A binder for this site on a lipocalin family protein from Galbibacter faces a mixed chemical problem. Acidic side chains lie beside aromatic and aliphatic ones on the strands, and the loops include a largely hydrophobic stretch near the N terminus. The binder, an antibody Fv, must cover nonpolar surface without leaving nearby charges stranded.

Target: MKRFLFFSLLTLFITFTSCSNDDDGYTPYNQRLIGQWFLTGVTQNGMLTAPDECTSQTYLNFVNLEDVITQSYGKDMNDVCNSTAAEAFKYAVSENLQLVLFDDEEAFNIFDIIDLTGNELTIEDSGNGIQLVFQK

Starting design: VH: EVQLVQSGAEVKKPGESLRISCKGSGYSFTFRAMEWVRQMPGKGLEWMGDILPLDSSTTYSPSFQGHVTISADKSISTAYLQWSSLKASDTAMYYCARRFPAGSRRLDYWGQGTLVTVSS VL: DIVMTQTPLSLPVTPGEPASISCKSSQSLLYYSDGKNGLTWYLQKPGQSPQLLIYWASSRYSGVPDRFSGSGSGTDFTLKISRVEAEDVGVYYCQNSYSAILTFGQGTKLEIK

Structure prediction before any mutation:
Amino acid sequence: MKRFLFFSLLTLFITFTSCSNDDDGYTPYNQRLIGQWFLTGVTQNGMLTAPDECTSQTYLNFVNLEDVITQSYGKDMNDVCNSTAAEAFKYAVSENLQLVLFDDEEAFNIFDIIDLTGNELTIEDSGNGIQLVFQK
Amino acid sequence: EVQLVQSGAEVKKPGESLRISCKGSGYSFTFRAMEWVRQMPGKGLEWMGDILPLDSSTTYSPSFQGHVTISADKSISTAYLQWSSLKASDTAMYYCARRFPAGSRRLDYWGQGTLVTVSS
Amino acid sequence: DIVMTQTPLSLPVTPGEPASISCKSSQSLLYYSDGKNGLTWYLQKPGQSPQLLIYWASSRYSGVPDRFSGSGSGTDFTLKISRVEAEDVGVYYCQNSYSAILTFGQGTKLEIK
Repeated sequence: MKRFLFFSLLTLFITFTSCSNDDDGYTPYNQRLIGQWFLTGVTQNGMLTAPDECTSQTYLNFVNLEDVITQSYGKDMNDVCNSTAAEAFKYAVSENLQLVLFDDEEAFNIFDIIDLTGNELTIEDSGNGIQLVFQK
Repeated sequence: EVQLVQSGAEVKKPGESLRISCKGSGYSFTFRAMEWVRQMPGKGLEWMGDILPLDSSTTYSPSFQGHVTISADKSISTAYLQWSSLKASDTAMYYCARRFPAGSRRLDYWGQGTLVTVSS
Repeated sequence: DIVMTQTPLSLPVTPGEPASISCKSSQSLLYYSDGKNGLTWYLQKPGQSPQLLIYWASSRYSGVPDRFSGSGSGTDFTLKISRVEAEDVGVYYCQNSYSAILTFGQGTKLEIK
């Protein structure tokens, strides 16, 4: 794959009821997500494959209980490794175990959390069924 | 409502240091990358680099790597562009611009510009 | 770095006539995952800061008149103005907004003749 795969998916402009501001002390998933997670697997056409050495630099960095930074890497047409800019979002985990990335103006992505262990995160884009596997 | 206000014009000599500023207001400064763009007299736009204030990470254009330093102070919503030793070729207009996130990397708000003149 | 090449560099236009500006990139700006292109257009009016016109190659920024349209994919992009008005005078820049290293085209100066 010679193009950025992960974070070029802009959220359709969707009015989102903000994540609850209820003082529930943050969900257990937010605490377990903290840290930097690197891409180690992508499911395409029902097959899980390991990314190349460039694409495997793609990360989610959950900086704290509310903020995430992400950056995608991929090889261009000349086989040179490039990246997107690092981008910051707010994040939340819904009661239906969806990882929601959003900001206060208009951007928004939803992933289903398929699995979370101490060192492995699997999420799925609900719109296209692509699964992404990350490791700490 | 969103405003980027830059520091005033500067007249300097070669070899002097300089720091110019860009104060952002009307938005969450911490979550939006701040970009720096140079425009030499009569010339086009040149991207210099950016900073993401949330973690202070920076990216520099290869043409400017090692020649300038980009920084930010989140507590006062201000980004900085800094030279340790100015050259006459640094004479230009310098803009700050806010990056809209989510992959489009569009620069939706721009400062008014800071004219820097470097001459002996 | 991705080189952005604009043509023409100077574009004299009679008011009310259409205008077209080409921007070519040295590499594809197409995102495989969603089919969008990381290509942005700006206008710098005389004596002013640049202002955003078009992002994602074809999406108009808020407040931009519908006489402005962007098109293209991959390496070839076009900005069109269906009927040029006096207020459209200035320099138009395309920008690679695909990679972490952003680059601008040389600019196209649109003038009323």

Structures and binding outcomes alike are computed predictions, with no affinity measurements behind them. Numbering is sequential along each chain. Binder residues carry the label VH or VL, and unlabelled residues belong to the target. Each mutant is compared with the working design, the best one so far.

## VL Tyr32 and Ser33

With aspartate in place of VL Tyr32 and leucine in place of VL Ser33, both in CDR-L1, the modelled interface improves. The leucine rests against Ile130, whereas serine only grazed the N-terminal stretch, and the aspartate gives up most of tyrosine's contact with Arg3. Elsewhere, VH Ser28 gains a backbone hydrogen bond to Asp104. Nonpolar burial may help, though neither edit is tested alone. Both enter the working design.

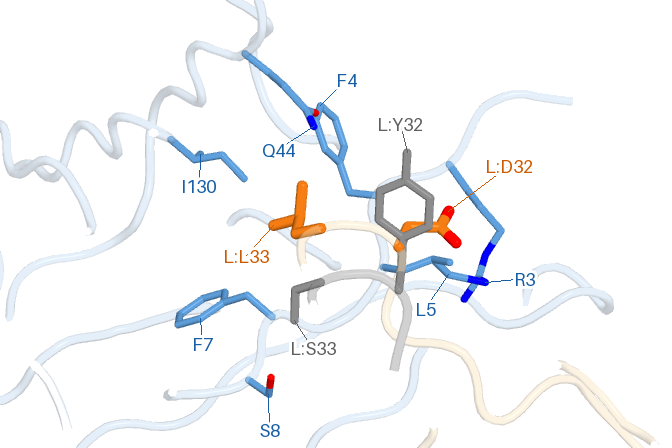
VL Tyr32 to aspartate and VL Ser33 to leucine near Arg3, Leu5 and Ile130, with old side chains gray, new ones orange and target residues blue. Only one of the repeated predictions is pictured each time, with dashes for its possible hydrogen bonds; the description keeps to bonds found in a majority of the models.

## VH Pro101 and VL Tyr31

Glutamine in place of VH Pro101, with aspartate in place of VL Tyr31, reduces predicted binding. The CDR-H3 proline lay against Phe89 and Phe108, while glutamine hydrogen-bonds to the Ala88 backbone. The aspartate loses tyrosine's packing against Phe6 and Ser8. Either loss of ring contact could be responsible.

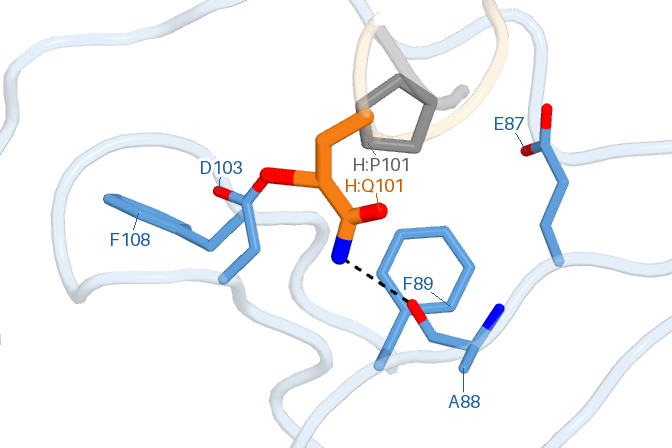
VH Pro101 to glutamine, beside Ala88, Phe89 and Phe108.

## VH Leu52 and VL Tyr31

This mutant has lysine in place of VH Leu52 and threonine in place of VL Tyr31, and the modelled interface deteriorates sharply. No reliable binding arrangement emerges. The CDR-H2 leucine covered Ala86 and Ala88, whose methyl groups offer a charge little, but the tyrosine's packing is removed too.

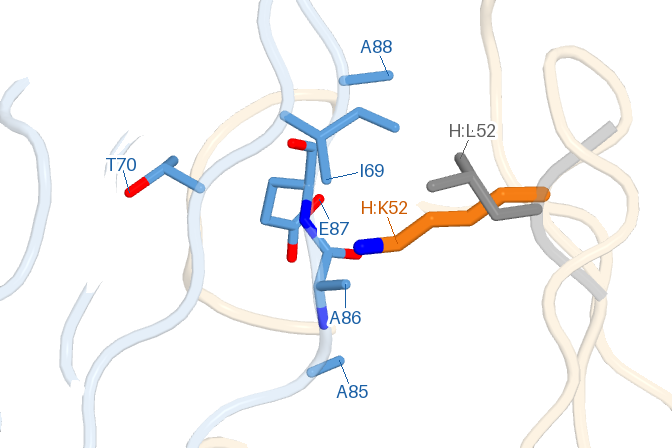
VH Leu52 to lysine near Ala86 and Ala88, with the mutant superimposed on the earlier pose.

## VH Ser57

Glycine in place of VH Ser57 leaves predicted binding essentially unchanged. Neither residue makes lasting contact with the target from this CDR-H2 position. The salt bridge from VH Arg99 to Glu87 disappears without evident cost. The working design keeps serine.

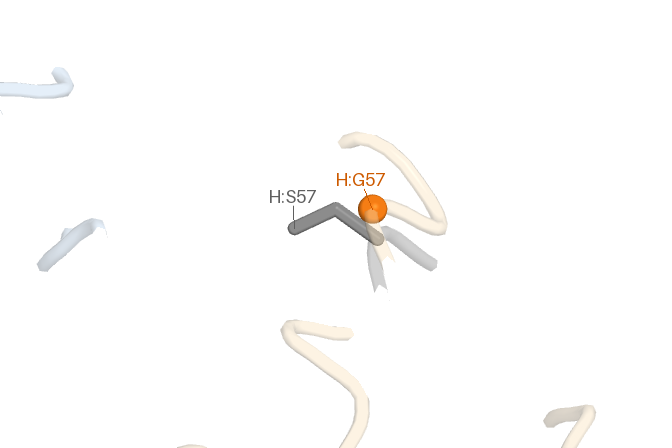
VH Ser57 to glycine, with no target residue close enough to draw.

## VL Asp34

With asparagine in place of VL Asp34, predicted binding is reduced. Aspartate lies against Ser8 and hydrogen-bonds to it, whereas asparagine touches Leu10 instead. The shapes are similar, so the carboxylate's strength as a hydrogen-bond acceptor probably matters.

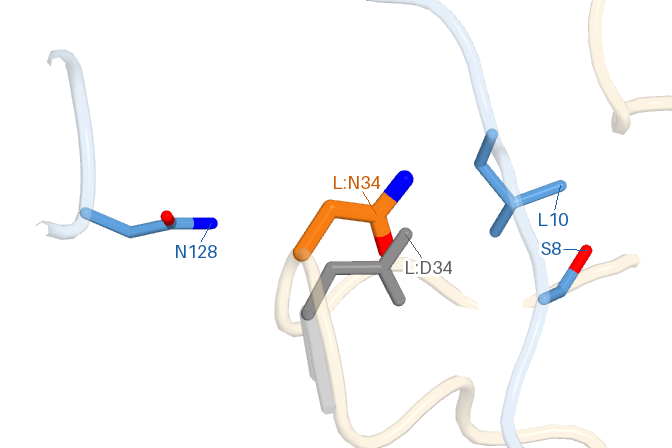
VL Asp34 to asparagine, beside Ser8 and Leu10.

## VH Arg99

Glutamate in place of VH Arg99 greatly reduces predicted binding. The CDR-H3 arginine hydrogen-bonds to the Ala86 backbone and pairs with Glu87, while the mutant cannot be placed with confidence. Glutamate lacks arginine's donor groups and would probably repel Glu87.

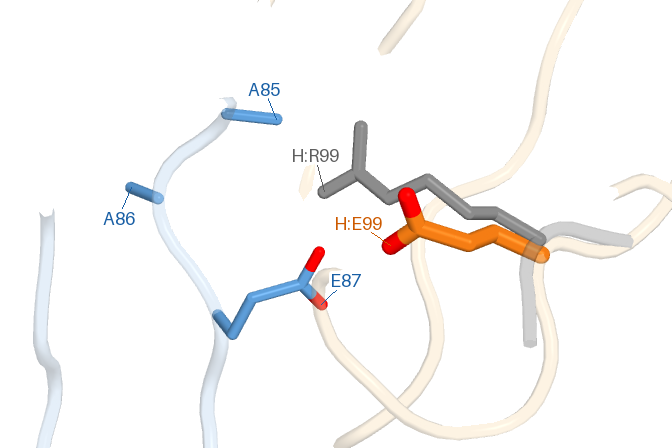
VH Arg99 to glutamate near Ala86 and Glu87, with the mutant superimposed on the earlier pose.

## VH Tyr27

The edit is aspartate in place of VH Tyr27, and the modelled interface deteriorates markedly. Tyrosine only brushes Asp104 and Glu105, and aspartate makes no lasting contact. Nearby, VH Ser28 loses its hydrogen bond and VH Phe31 leaves Phe89. The ring may support the shape of CDR-H1, or the added charge may be unwelcome near an acidic loop.

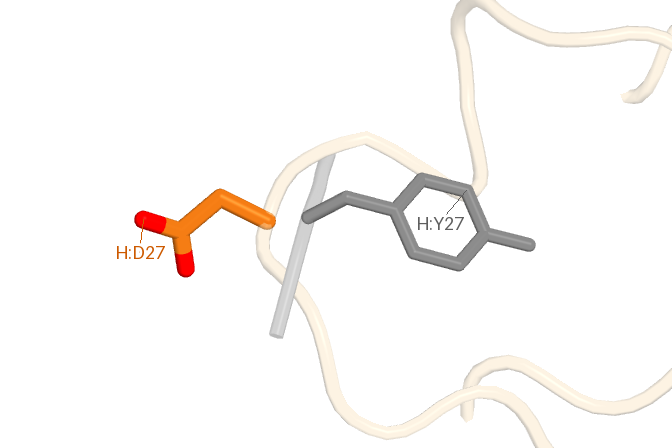
VH Tyr27 to aspartate, with the old binder superimposed on the new pose and no target residue close enough to draw.

## VH Leu52 and VL Lys36

Arginine in place of VH Leu52 and valine in place of VL Lys36 together reduce predicted binding steeply. The complex becomes too uncertain to interpret. A long cation again replaces the leucine over Ala86 and Ala88, suggesting a mismatch, but the lysine that lay against Leu10 is also gone.

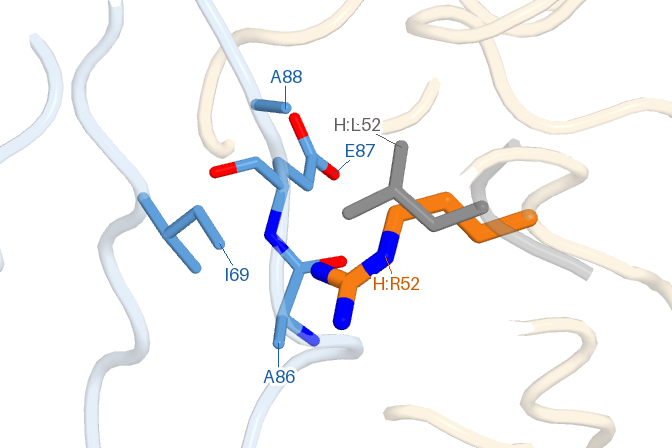
VH Leu52 to arginine, beside Ile69, Ala86 and Ala88.

## VH Arg99 and VL Ser28

Given alanine in place of VH Arg99 and asparagine in place of VL Ser28, the modelled interface deteriorates severely. Alanine keeps neither the Ala86 hydrogen bond nor the Glu87 salt bridge, while asparagine skims Met77 just as serine did. Losing arginine is the likelier cause, although the edits are not separated.

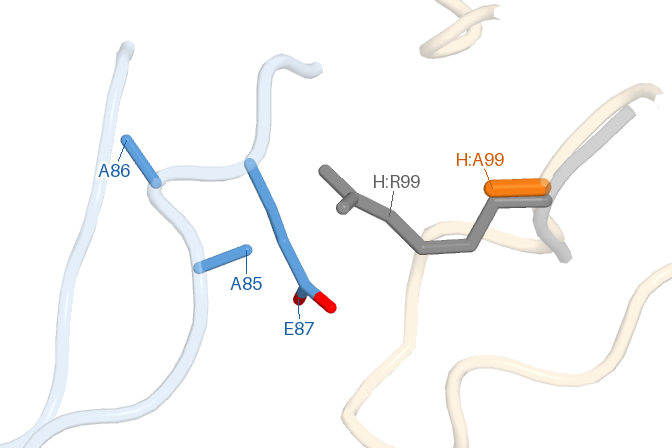
VH Arg99 to alanine, beside Ala86 and Glu87.

## VH Arg98 and VL Leu30

Lysine in place of VH Arg98, with isoleucine in place of VL Leu30, leaves predicted binding much reduced. Lysine preserves the salt bridge to Glu105, and neither VL residue steadily touches the target, so these contacts do not explain the result. VH Ser28 and VH Phe100 lose their hold on Asp104 and Phe108, respectively, hinting at shifted loops.

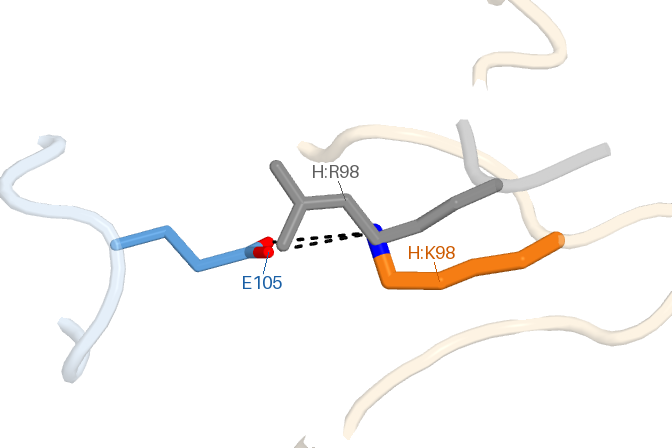
VH Arg98 to lysine, beside Glu105.

## VH Arg32 to tyrosine

With tyrosine in place of VH Arg32, the modelled interface deteriorates greatly. From CDR-H1, arginine forms salt bridges with Asp103 and Glu105, which the neutral ring scarcely reaches. VH Phe31 also slips from Ala88 and Phe89. Charge pairing may therefore steady the neighboring packing.

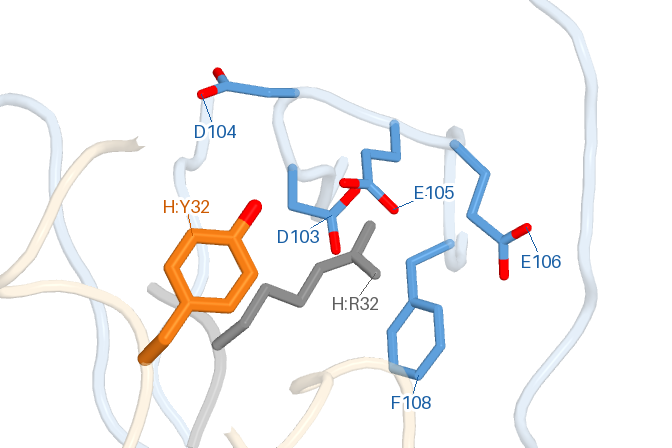
VH Arg32 to tyrosine, beside Asp103, Asp104 and Glu105.

## VH Arg32 to histidine

Histidine in place of VH Arg32 reduces predicted binding. The salt bridges give way to glancing contact with Asp104 and Glu105. Histidine is shorter than arginine and mostly uncharged at neutral pH, which probably makes it a poor partner for these carboxylates.

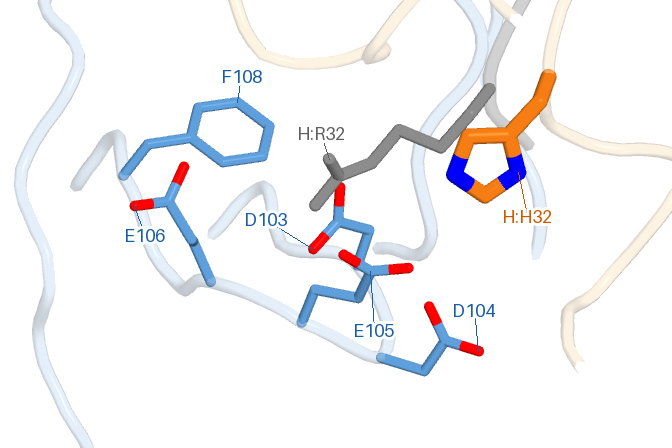
VH Arg32 to histidine, beside Asp103, Asp104 and Glu105.

## VL Leu33 and Asp34

When the edits are isoleucine in place of VL Leu33 and asparagine in place of VL Asp34, predicted binding is heavily reduced. No dependable docking remains. The asparagine was already unfavorable alone, so the steeper fall suggests that isoleucine, branched closer to the backbone, fits against Ile130 less well than leucine.

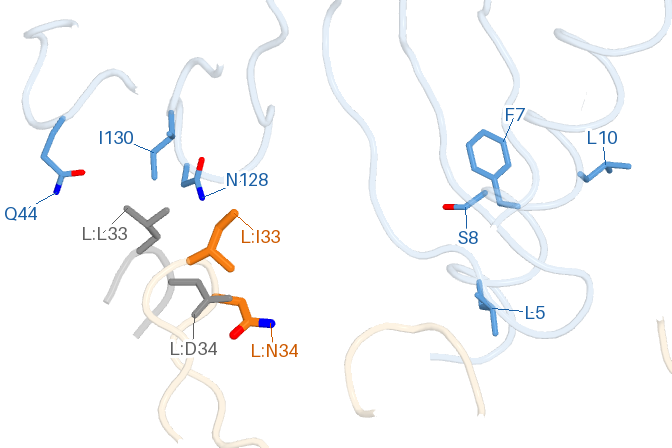
VL Leu33 to isoleucine and VL Asp34 to asparagine, near Ser8, Leu10 and Ile130.

## VH Arg32 to asparagine

Asparagine in place of VH Arg32 makes the modelled interface deteriorate drastically. The Fv's placement becomes uncertain. Like tyrosine and histidine, a short neutral amide cannot reproduce the salt bridges to Asp103 and Glu105, pointing to a need for positive charge.

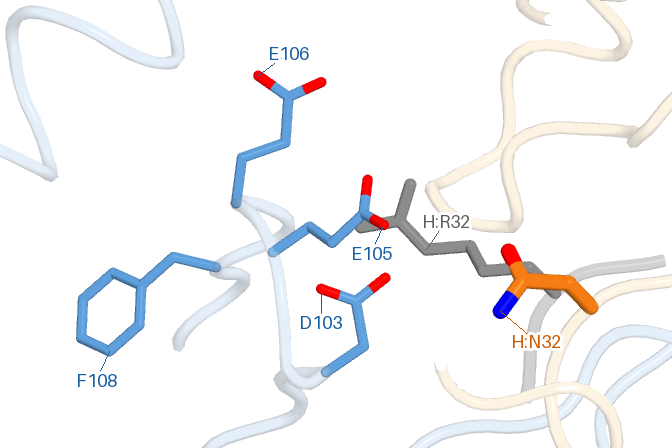
VH Arg32 to asparagine, beside Asp103, Glu105 and Glu106.

## VL Ser99

With threonine in place of VL Ser99, predicted binding is improved. Serine in CDR-L3 only grazes Ser83, whereas threonine settles against Phe4. Its extra methyl group plausibly adds nonpolar contact while retaining the hydroxyl. The edit joins the working design.

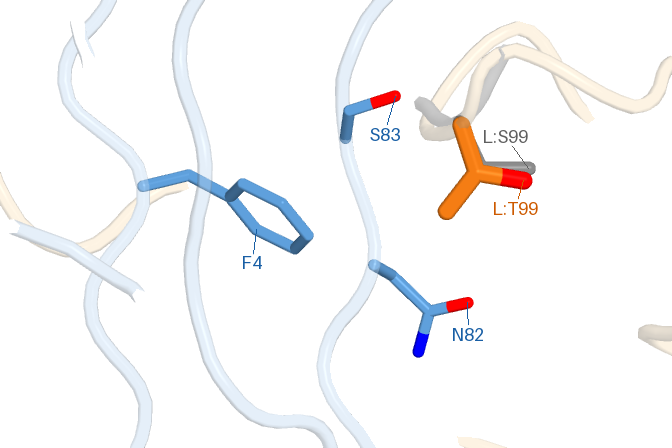
VL Ser99 to threonine, beside Phe4, Asn82 and Ser83.

## VH Leu54

Tyrosine in place of VH Leu54 improves the modelled interface. It preserves leucine's packing against Asp67, Ile69 and Ala88 and adds a hydrogen bond to Asp67, although VH Asp55 loses touch with Ile69. A ring bearing a hydroxyl seems well matched to this partly acidic, partly nonpolar patch. The edit is carried forward.

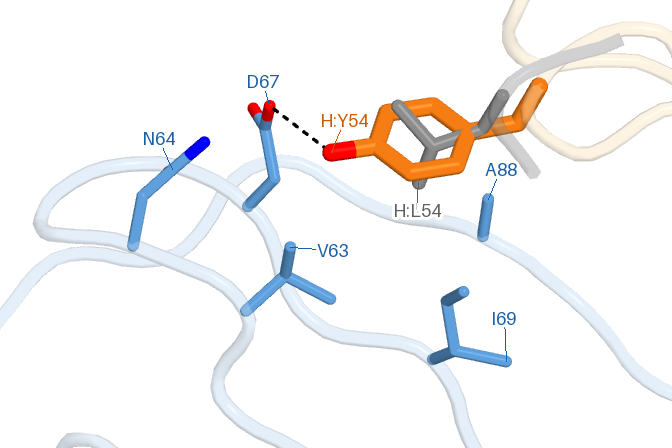
VH Leu54 to tyrosine, beside Asp67, Ile69 and Ala88.

## VH Pro101

With phenylalanine in place of VH Pro101, predicted binding is sharply reduced. Proline fits against Phe89 and Phe108, but the mutant yields no trustworthy arrangement. Since the glutamine-containing mutant also fared worse, proline's compactness or its restraint of the backbone may matter more than hydrophobicity alone.

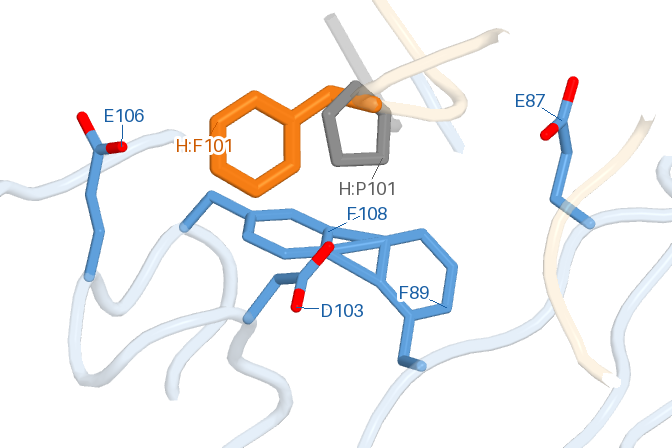
VH Pro101 to phenylalanine, beside Phe89 and Phe108.

## What the predictions favor

The best design carries VL Asp32, VL Leu33, VL Thr99 and VH Tyr54. Its interface is modelled with confidence, and predicted binding is greatly improved over the start.

Final design: VH: EVQLVQSGAEVKKPGESLRISCKGSGYSFTFRAMEWVRQMPGKGLEWMGDILPYDSSTTYSPSFQGHVTISADKSISTAYLQWSSLKASDTAMYYCARRFPAGSRRLDYWGQGTLVTVSS VL: DIVMTQTPLSLPVTPGEPASISCKSSQSLLYDLDGKNGLTWYLQKPGQSPQLLIYWASSRYSGVPDRFSGSGSGTDFTLKISRVEAEDVGVYYCQNSYTAILTFGQGTKLEIK

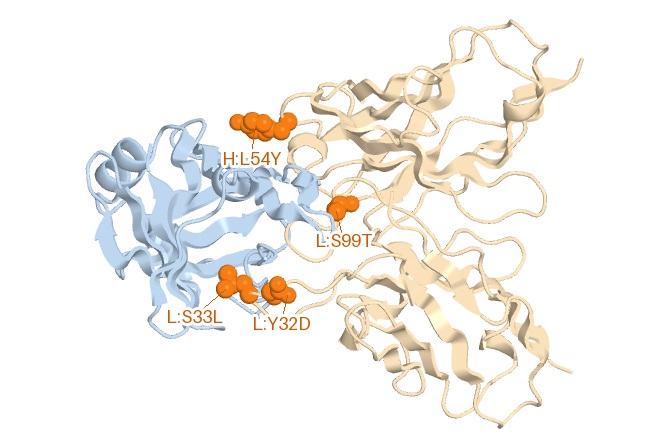
The whole final complex, with the target pale blue, the binder pale orange and side chains that differ from the start as orange spheres.

The predictions favor arginine facing the target's acids. In the final model, VH Arg32 pairs with Asp103, Glu105 and Glu106, VH Arg98 with Glu105, and VH Arg99 with Glu87 and the Ala86 backbone. Beside them, the models favor closely fitted packing: VH Phe31, Phe100 and Pro101 of the binder across the Phe89 and Phe108 surface, VH Leu52 over the alanines, and VH Tyr54 adding a donor for Asp67.

On the VL side, the favored combination has nonpolar VL Leu33 against Leu5, Val42 and Ile130, aromatic VL Tyr31 against Leu5 and Phe6, and VL Asp32 hydrogen-bonded to the Arg3 backbone. Aspartate is preferred to asparagine at VL position 34, and threonine to serine at VL position 99, where it finally rests against Asn82.

The predictions argue against removing the charge of VH Arg32, reversing that of VH Arg99, enlarging VH Pro101 or making VH Tyr27 acidic. With less certainty, because the edits came in pairs, they also discourage a cation in place of VH Leu52 and seemingly conservative swaps at VH Arg98 and VL Leu33.